Nanobody substitutions against ribosomal protein bL17

The target is large ribosomal subunit protein bL17 from the Patescibacteria group: MRHRKKKIVLDRKKAPRVALLKNLACQLILYEKIKTTAGKARVLRPLVEKLISRGKIGTLASRRLVASRLPIKSAVKKVFEVLGPRYKERPGGYLRIIKLNPRQGDGAKMALIEFV

The starting nanobody, numbered sequentially along the chain, is: EVQLVESGGGLVQPGGSLRLSCAASGVTFNDYITGWFRQAPGKGREFVATHTDILGIGRTNYADSVKGRFTISRDNAGNSVYLQMNSLRAEDTAVYYCLFLRFNPNRPLDVYYYWGQGTQVTVSS

Computed backbone of the complex, before any changes:
Amino acid sequence: MRHRKKKIVLDRKKAPRVALLKNLACQLILYEKIKTTAGKARVLRPLVEKLISRGKIGTLASRRLVASRLPIKSAVKKVFEVLGPRYKERPGGYLRIIKLNPRQGDGAKMALIEFV
Amino acid sequence: EVQLVESGGGLVQPGGSLRLSCAASGVTFNDYITGWFRQAPGKGREFVATHTDILGIGRTNYADSVKGRFTISRDNAGNSVYLQMNSLRAEDTAVYYCLFLRFNPNRPLDVYYYWGQGTQVTVSS
């Protein structure tokens, strides 16, 4: 029973991808429109839409949840002060994805993701 | 120091019109989000309209309850935002607050929030 790199392995394996998605979510919330790969857009949409739905509720618990998902305080603030109220009467579907031409160089499938 | 001054509120009969203004002083905004929110007595602030002009992409959003009746606009210098309110109804009675969001030029994901003090709109027959 011995020495394990438990925390180091978990942090390295998950942290870079989680940090990327969290930063993209903040960019989408603050700028309301971003270009990214189609794969990232498809993952990002349900994550951000769940956060906007929490923003419509506005309880202390919902604020703590969104703050745990978004590393940037101004993005958390925008979820509750702007986007939640804006979409309060909409039951879901706050984001759309528009296919773009493949990226030059590597041919990656690109998409525009934006708030409706 | 950034200051926001709302004006244009007042008492108006149903079906009437008002034009709200919100002037920002102390800074010129080139990329920003502006908007109007309102608060009726005993209720939380509710969204009315936003105008987003970030990175040359302009877009407006309206609450369903005001679509077709209210129009948000801004001047070319970006110092003022307006809300033209037509066909006013009793349920539009509220204190109207303007909002400016300014991006930090040194840290673009860090945003400053500026709220006005509010202007009363009363729609009563």

All structures and outcomes here are computed, not measured, with each design judged at its predicted interface.

1. What happens with L99S and L109I in the binder's CDR3? L99 grazes target V82, while L109 lies against target Q27, L30 and I72 and hydrogen-bonds to S74 through its backbone. The mutant ranks far lower than the start, which remains the working design. No reliable pose emerges, so lost bulk at 99 and altered branching at 109 are both possible causes.

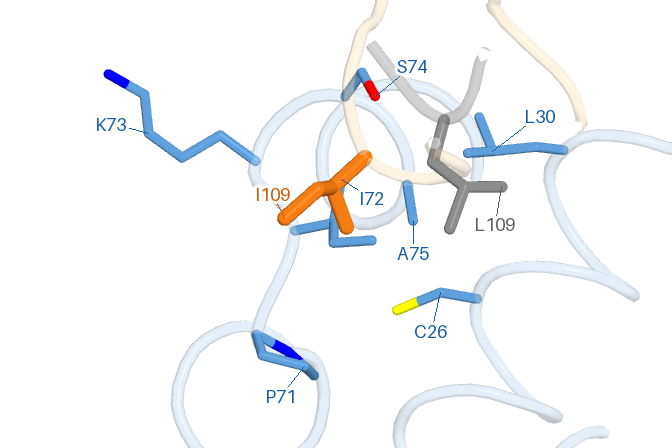
L109I laid onto the earlier pose near target L30, I72 and S74, with the old side chain gray, the new one orange and target residues blue. Throughout, dashed lines are the polar contacts of just the one model drawn; the text follows the consensus of the predictions, so the two can differ.

2. How does the binder respond to I57F and Y113H? I57 in CDR2 rests on target K33, and Y113 in CDR3 lies along target K77 and K78, hydrogen-bonding to the backbone of S74 and K78. Predicted binding is sharply reduced, and the pair is dropped. The mutant cannot be placed with confidence. The smaller, more polar histidine may cover the lysines poorly, though its effect is not isolated.

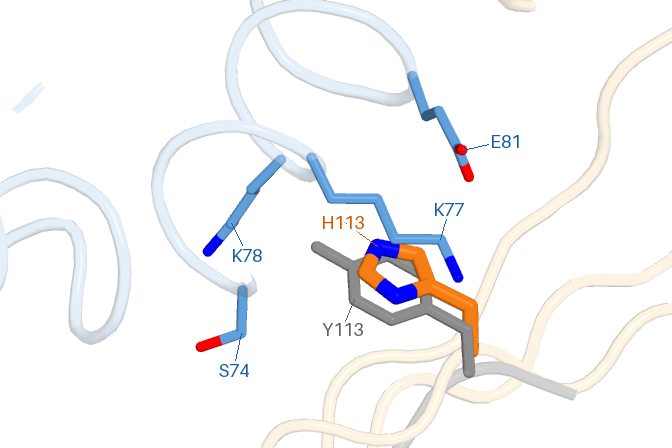
Y113H laid onto the earlier pose beside target S74, K77, K78 and E81.

3. What about F103S and L109N in CDR3? F103 covers target L30 and Y31, next to where L109 meets Q27, L30 and I72. This mutant badly underperforms in silico and is set aside. Its pose is uncertain, plausibly because two polar side chains replace the hydrophobic cover around target L30.

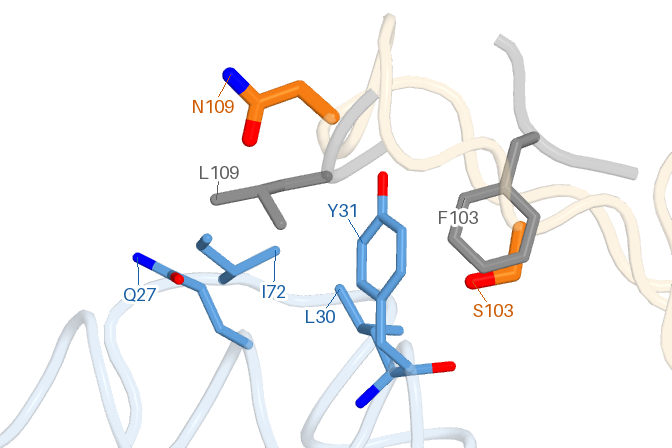
L109N and F103S laid onto the earlier pose near target Q27, L30, Y31 and I72.

4. What do F29Y, Y32F and I57F do together? The binder's CDR1 residues F29 and Y32 make no lasting target contact, while I57 touches target K33. The mutant ranks higher and becomes the working design. F57 keeps that contact, and its ring may offer the lysine a broader surface. Y29 and F32 still make no steady contact but could help indirectly.

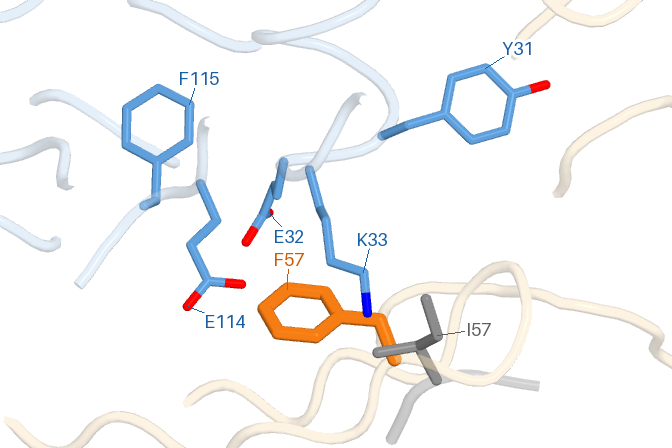
I57F with target Y31, E32, K33 and E114.

5. How do I54V and Y112K fare? I54 in CDR2 leans on target Y31, and the binder's Y112 in CDR3 has no steady partner. Predicted binding is improved, so both substitutions are kept. V54 still meets Y31, K112 finds no partner, and framework F37 loses its contact with target P85. These contacts do not explain the gain.

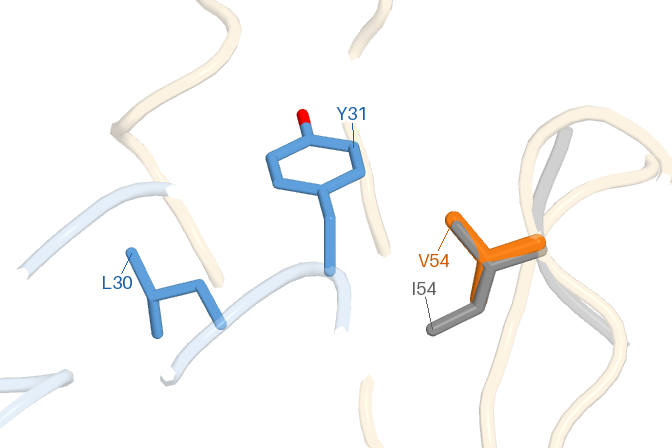
I54V beside target L30 and Y31.

6. What follows from T34M and T52L? T34 in CDR1 does not engage the target, whereas T52 in CDR2 hydrogen-bonds to target E32. The pair is predicted to impair binding severely and is discarded. L52 only presses against E32, and M34 makes no steady contact. A nonpolar group beside the carboxylate is a likely cost, although methionine could also disturb the binder itself.

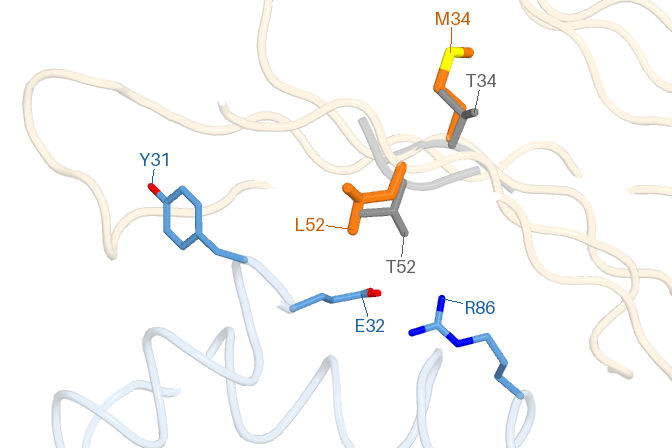
T52L and T34M with target Y31, E32 and R86.

7. What is the effect of L99T and F103Q? L99 has only a glancing contact with target V82, while F103 sits on target L30 and Y31. Predicted affinity is much lower, and the working design stands. No dependable pose is found. Both positions have now turned polar in other poorly ranked mutants, suggesting that one or both need hydrophobic bulk.

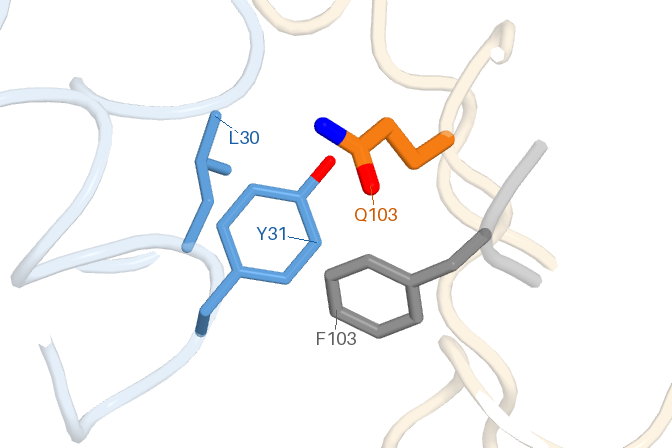
F103Q beside target L30 and Y31.

8. How does T52N combine with F103W? T52 hydrogen-bonds to target E32, and F103 contacts target L30 and Y31. The mutant outperforms the working design in silico and replaces it. N52 bonds to the backbone of Y31, while W103 keeps the packing and adds its own hydrogen bond to Y31. The backbone bond from L109 to target S74 also returns. A closer polar fit around Y31 may explain the gain, which belongs to the pair.

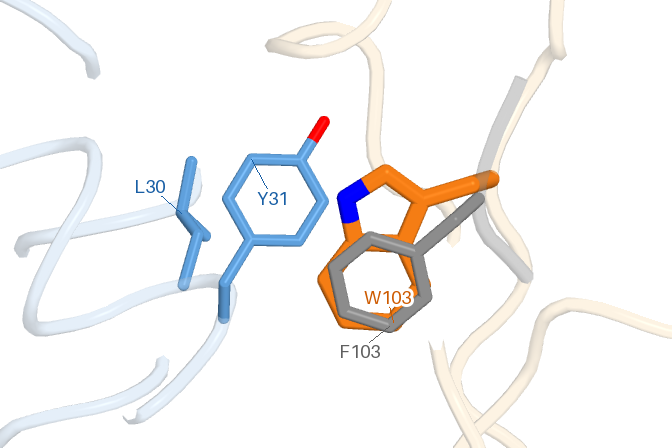
F103W beside target L30 and Y31.

9. What comes of I33R and T50D? The binder's I33 in CDR1 brushes target L30, E32 and K78, and T50 in CDR2 hydrogen-bonds to target R86. The mutant ranks much lower and is not kept. Although the new charges could in principle pair with E32 and R86, no trustworthy pose forms. Burying them may cost too much, and arginine could repel K78.

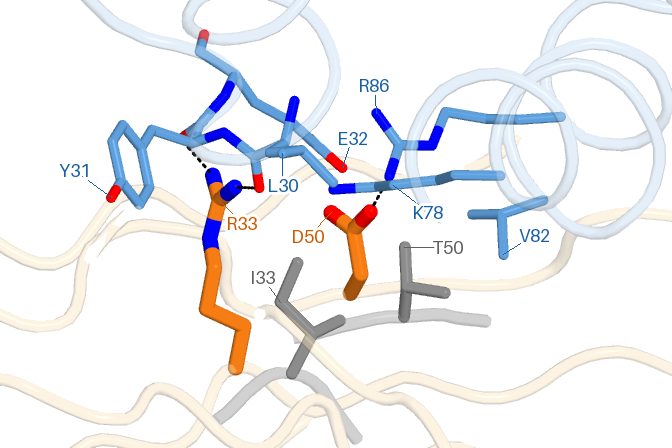
I33R and T50D among target L30, E32, K78 and R86.

10. What do V111A and Y113F change in CDR3? V111 touches target L30, while Y113 lies on target S74, K77 and K78 and hydrogen-bonds to the backbone there. Predicted binding is essentially unchanged, so the working design stays. A111 only skims L30 and S74, and F113 keeps the packing without the hydrogen bonds. The ring seems to matter more than its hydroxyl, unless the two substitutions offset each other.

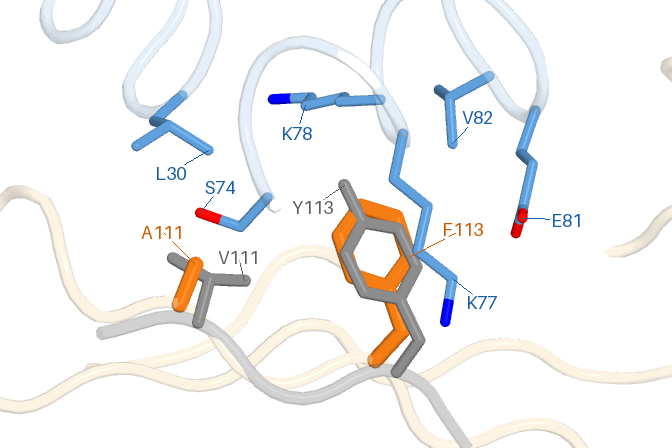
Y113F and V111A with target L30, S74, K77 and K78.

11. How do F57I and Y113M perform? F57 now spans target E32, K33 and E114, and Y113 covers target S74, K77 and K78. Predicted affinity is lower, and neither is adopted. I57 just grazes K33, and M113 lies on K77, K78 and E81 without tyrosine's hydrogen bonds. The backbone bond to S74 passes from binder L109 to V111. Losing either flat ring could account for the decline.

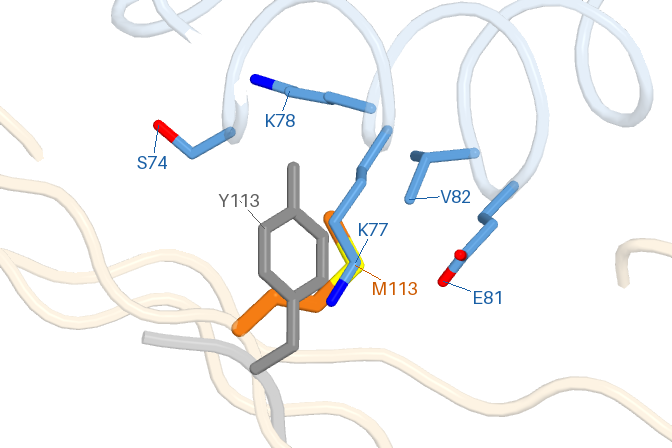
Y113M with target S74, K77, K78 and E81.

12. What results from F57Q, L101D and Y113W? F57 contacts target E32, K33 and E114, L101 in CDR3 rests on target K78, and Y113 lies along S74, K77 and K78. Predicted binding is greatly reduced, and all three are dropped. W113 reaches further, hydrogen-bonding to target E81, and Q57 bonds to K33 through the backbone. But D101 loses K78 despite its opposite charge, and binder F47, T50 and L55 lose contacts with target P85, R86 and Y31, respectively. The binder appears to shift at a net cost.

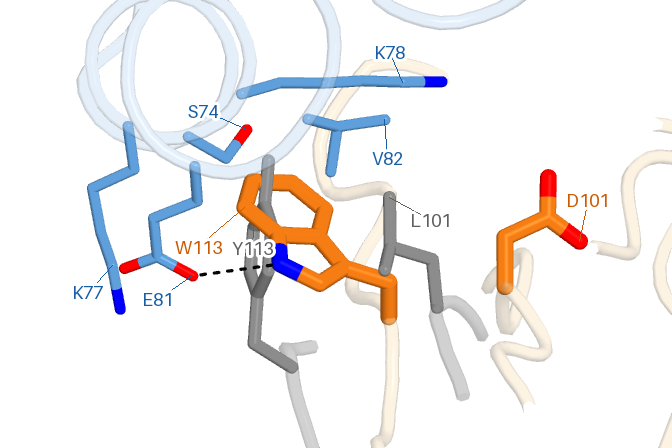
Y113W and L101D near target K77, K78, E81 and V82.

13. What if CDR2 takes N52L, L55D and F57I? N52 bonds to the backbone of target Y31, L55 leans on that same residue, and F57 covers target E32, K33 and E114. The mutant falls far below the working design in silico and is left behind. It has no convincing pose. Leucine cannot replace the side-chain bond of N52, and D55 may be repelled by E32, but the causes cannot be separated.

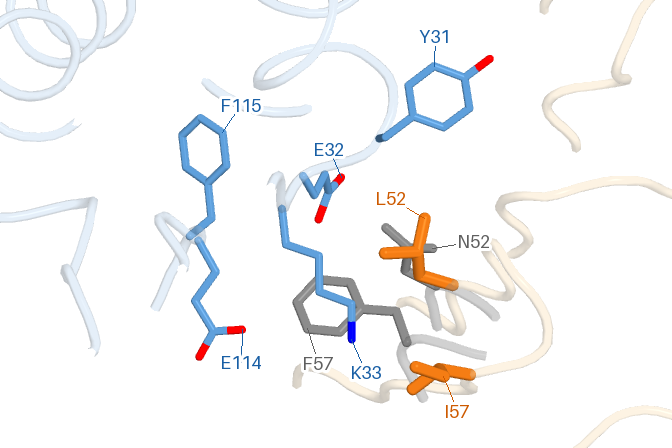
F57I and N52L near target Y31, E32, K33 and E114.

14. How do I33F and L109I turn out? Binder I33 lightly contacts target L30, E32 and K78, while L109 nestles against target Q27, L30 and I72. The mutant ranks about level with the working design, which is retained. F33 settles on K78 and V82, while I109 keeps only I72, so a gain may balance a loss. That isoleucine is tolerated here casts suspicion on L99S in the first mutant.

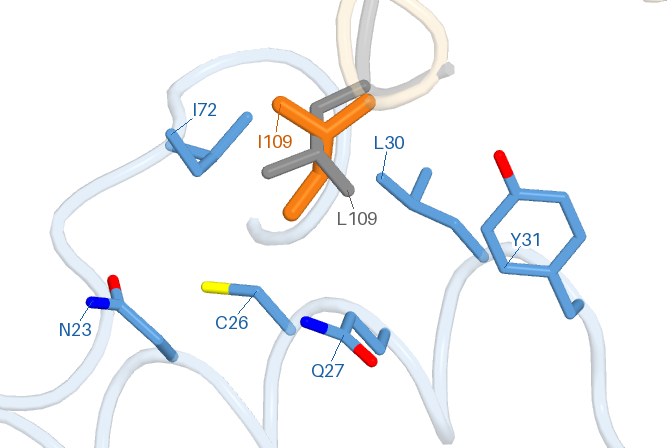
L109I with target Q27, L30 and I72.

15. What happens with F57L, L101Y and L109I? F57 meets target E32, K33 and E114, L101 meets K78, and L109 meets Q27, L30 and I72. Together they are predicted to impair binding, and none is kept. L57 touches target L112 and makes a backbone bond to K33, Y101 stays on K78, and I109 loses L30. As in mutant 12, binder F47, T50 and L55 lose contacts, hinting that changes at 57 or 101 displace the binder.

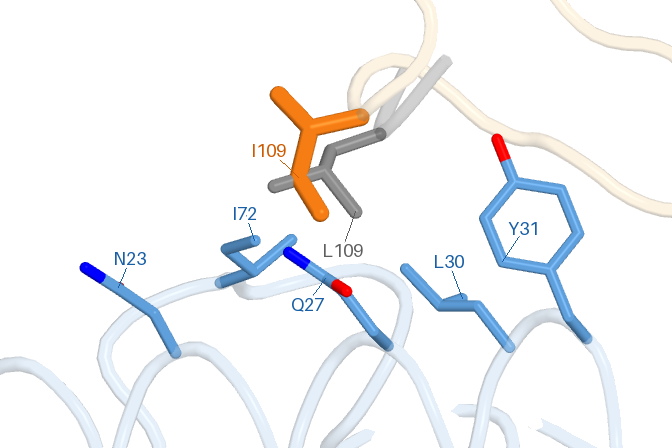
L109I near target N23, Q27, L30 and I72.

16. Where do F57I and L109F lead? F57 lies across target E32, K33 and E114, and L109 fills the patch formed by target Q27, L30 and I72. The mutant ranks lower, leaving the working design in place. F109 keeps leucine's contacts and adds target C26, while I57 retains only K33. Reduced coverage at 57 is a plausible cause, though the larger F109 may contribute.

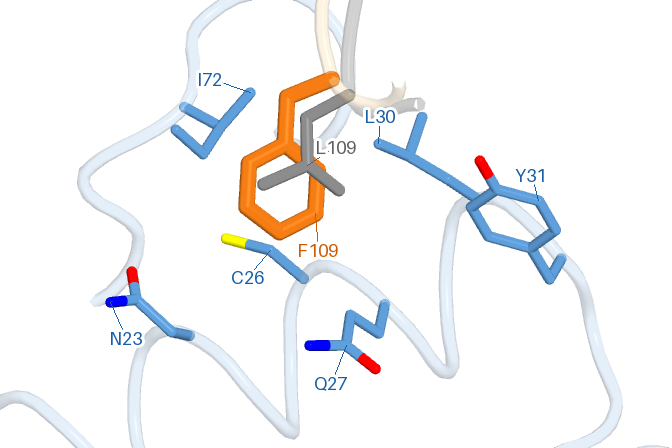
L109F with target C26, Q27, L30 and I72.

17. How do N52D and R59Y affect CDR2? N52 bonds to the backbone of target Y31, and R59 forms a salt bridge with target E114 while sitting near the like-charged R96. Predicted affinity drops steeply, and the pair is rejected. No pose is well supported. Tyrosine cannot form the salt bridge, and aspartate cannot donate asparagine's hydrogen bond and brings negative charge near target E32, so either may be responsible.

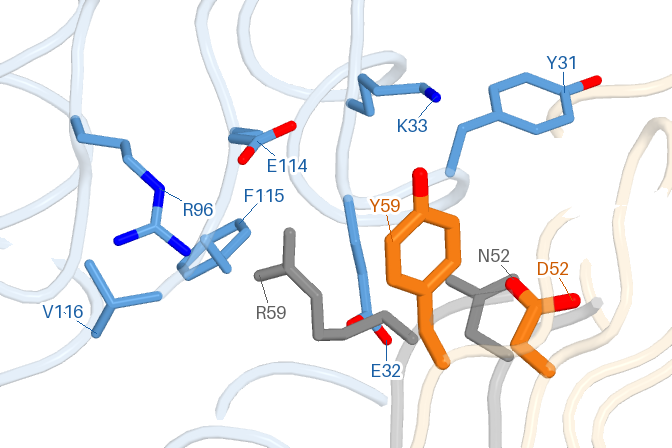
R59Y and N52D laid onto the earlier pose near target Y31, E32, R96 and E114.

18. What do D31I and Y113F bring? The binder's D31 in CDR1 has no steady target contact, while Y113 packs and hydrogen-bonds around target S74, K77 and K78. Predicted binding is improved, and both join the working design. F113 keeps the packing, and I31 makes no lasting contact. Binder F32 now reaches target Y31, while L55 leaves it and W103 loses its hydrogen bond and its L30 contact. Since Y113F was part of a neutral pair earlier, D31I may help by repositioning CDR1, but it is never tested alone.

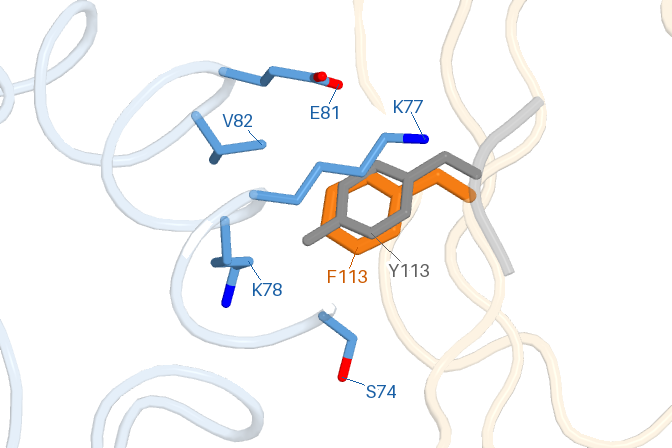
Y113F beside target S74, K77, K78 and E81.

The best design carries F29Y, D31I, Y32F, T52N, I54V, I57F, F103W, Y112K and Y113F. It ranks far higher than the start and has a confidently predicted interface: EVQLVESGGGLVQPGGSLRLSCAASGVTYNIFITGWFRQAPGKGREFVATHNDVLGFGRTNYADSVKGRFTISRDNAGNSVYLQMNSLRAEDTAVYYCLFLRWNPNRPLDVKFYWGQGTQVTVSS

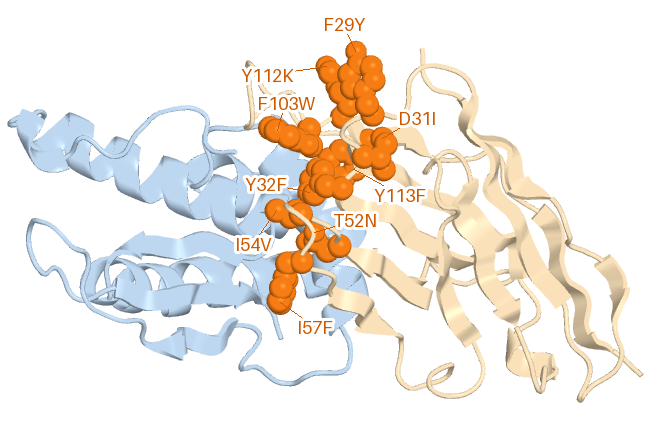
The final complex, with the target pale blue, the binder pale orange and side chains that differ from the start as orange spheres.

What does this target want from a binder? The predictions favor hydrophobic cover around target L30 and Y31, supplied by binder F32, V54, W103, L109 and V111, with L109 also reaching C26, Q27 and I72. They favor aromatic rings against the target's lysines, F57 on K33 and F113 on K77 and K78, with L101 alongside K78. Framework F37 and F47 cover the stretch from target V82 to R86.

Polar groups are favored where they have a specific partner: binder T50 with target R86, N52 with the Y31 backbone, R59 with E114, N61 with the V116 backbone and W115 with E81. The backbones of P108 and L109 add bonds to target Y31 and S74.

Because substitutions always come in groups, the cautions are inferences. The predictions disfavor polar replacements at binder positions 99, 101 and 109, losing the aromatic ring at 57 or 103, leucine or aspartate at 52, and giving up R59. Designs that add charges at 33, 50, 55 or 101 also rank poorly, even when an opposite charge lies nearby.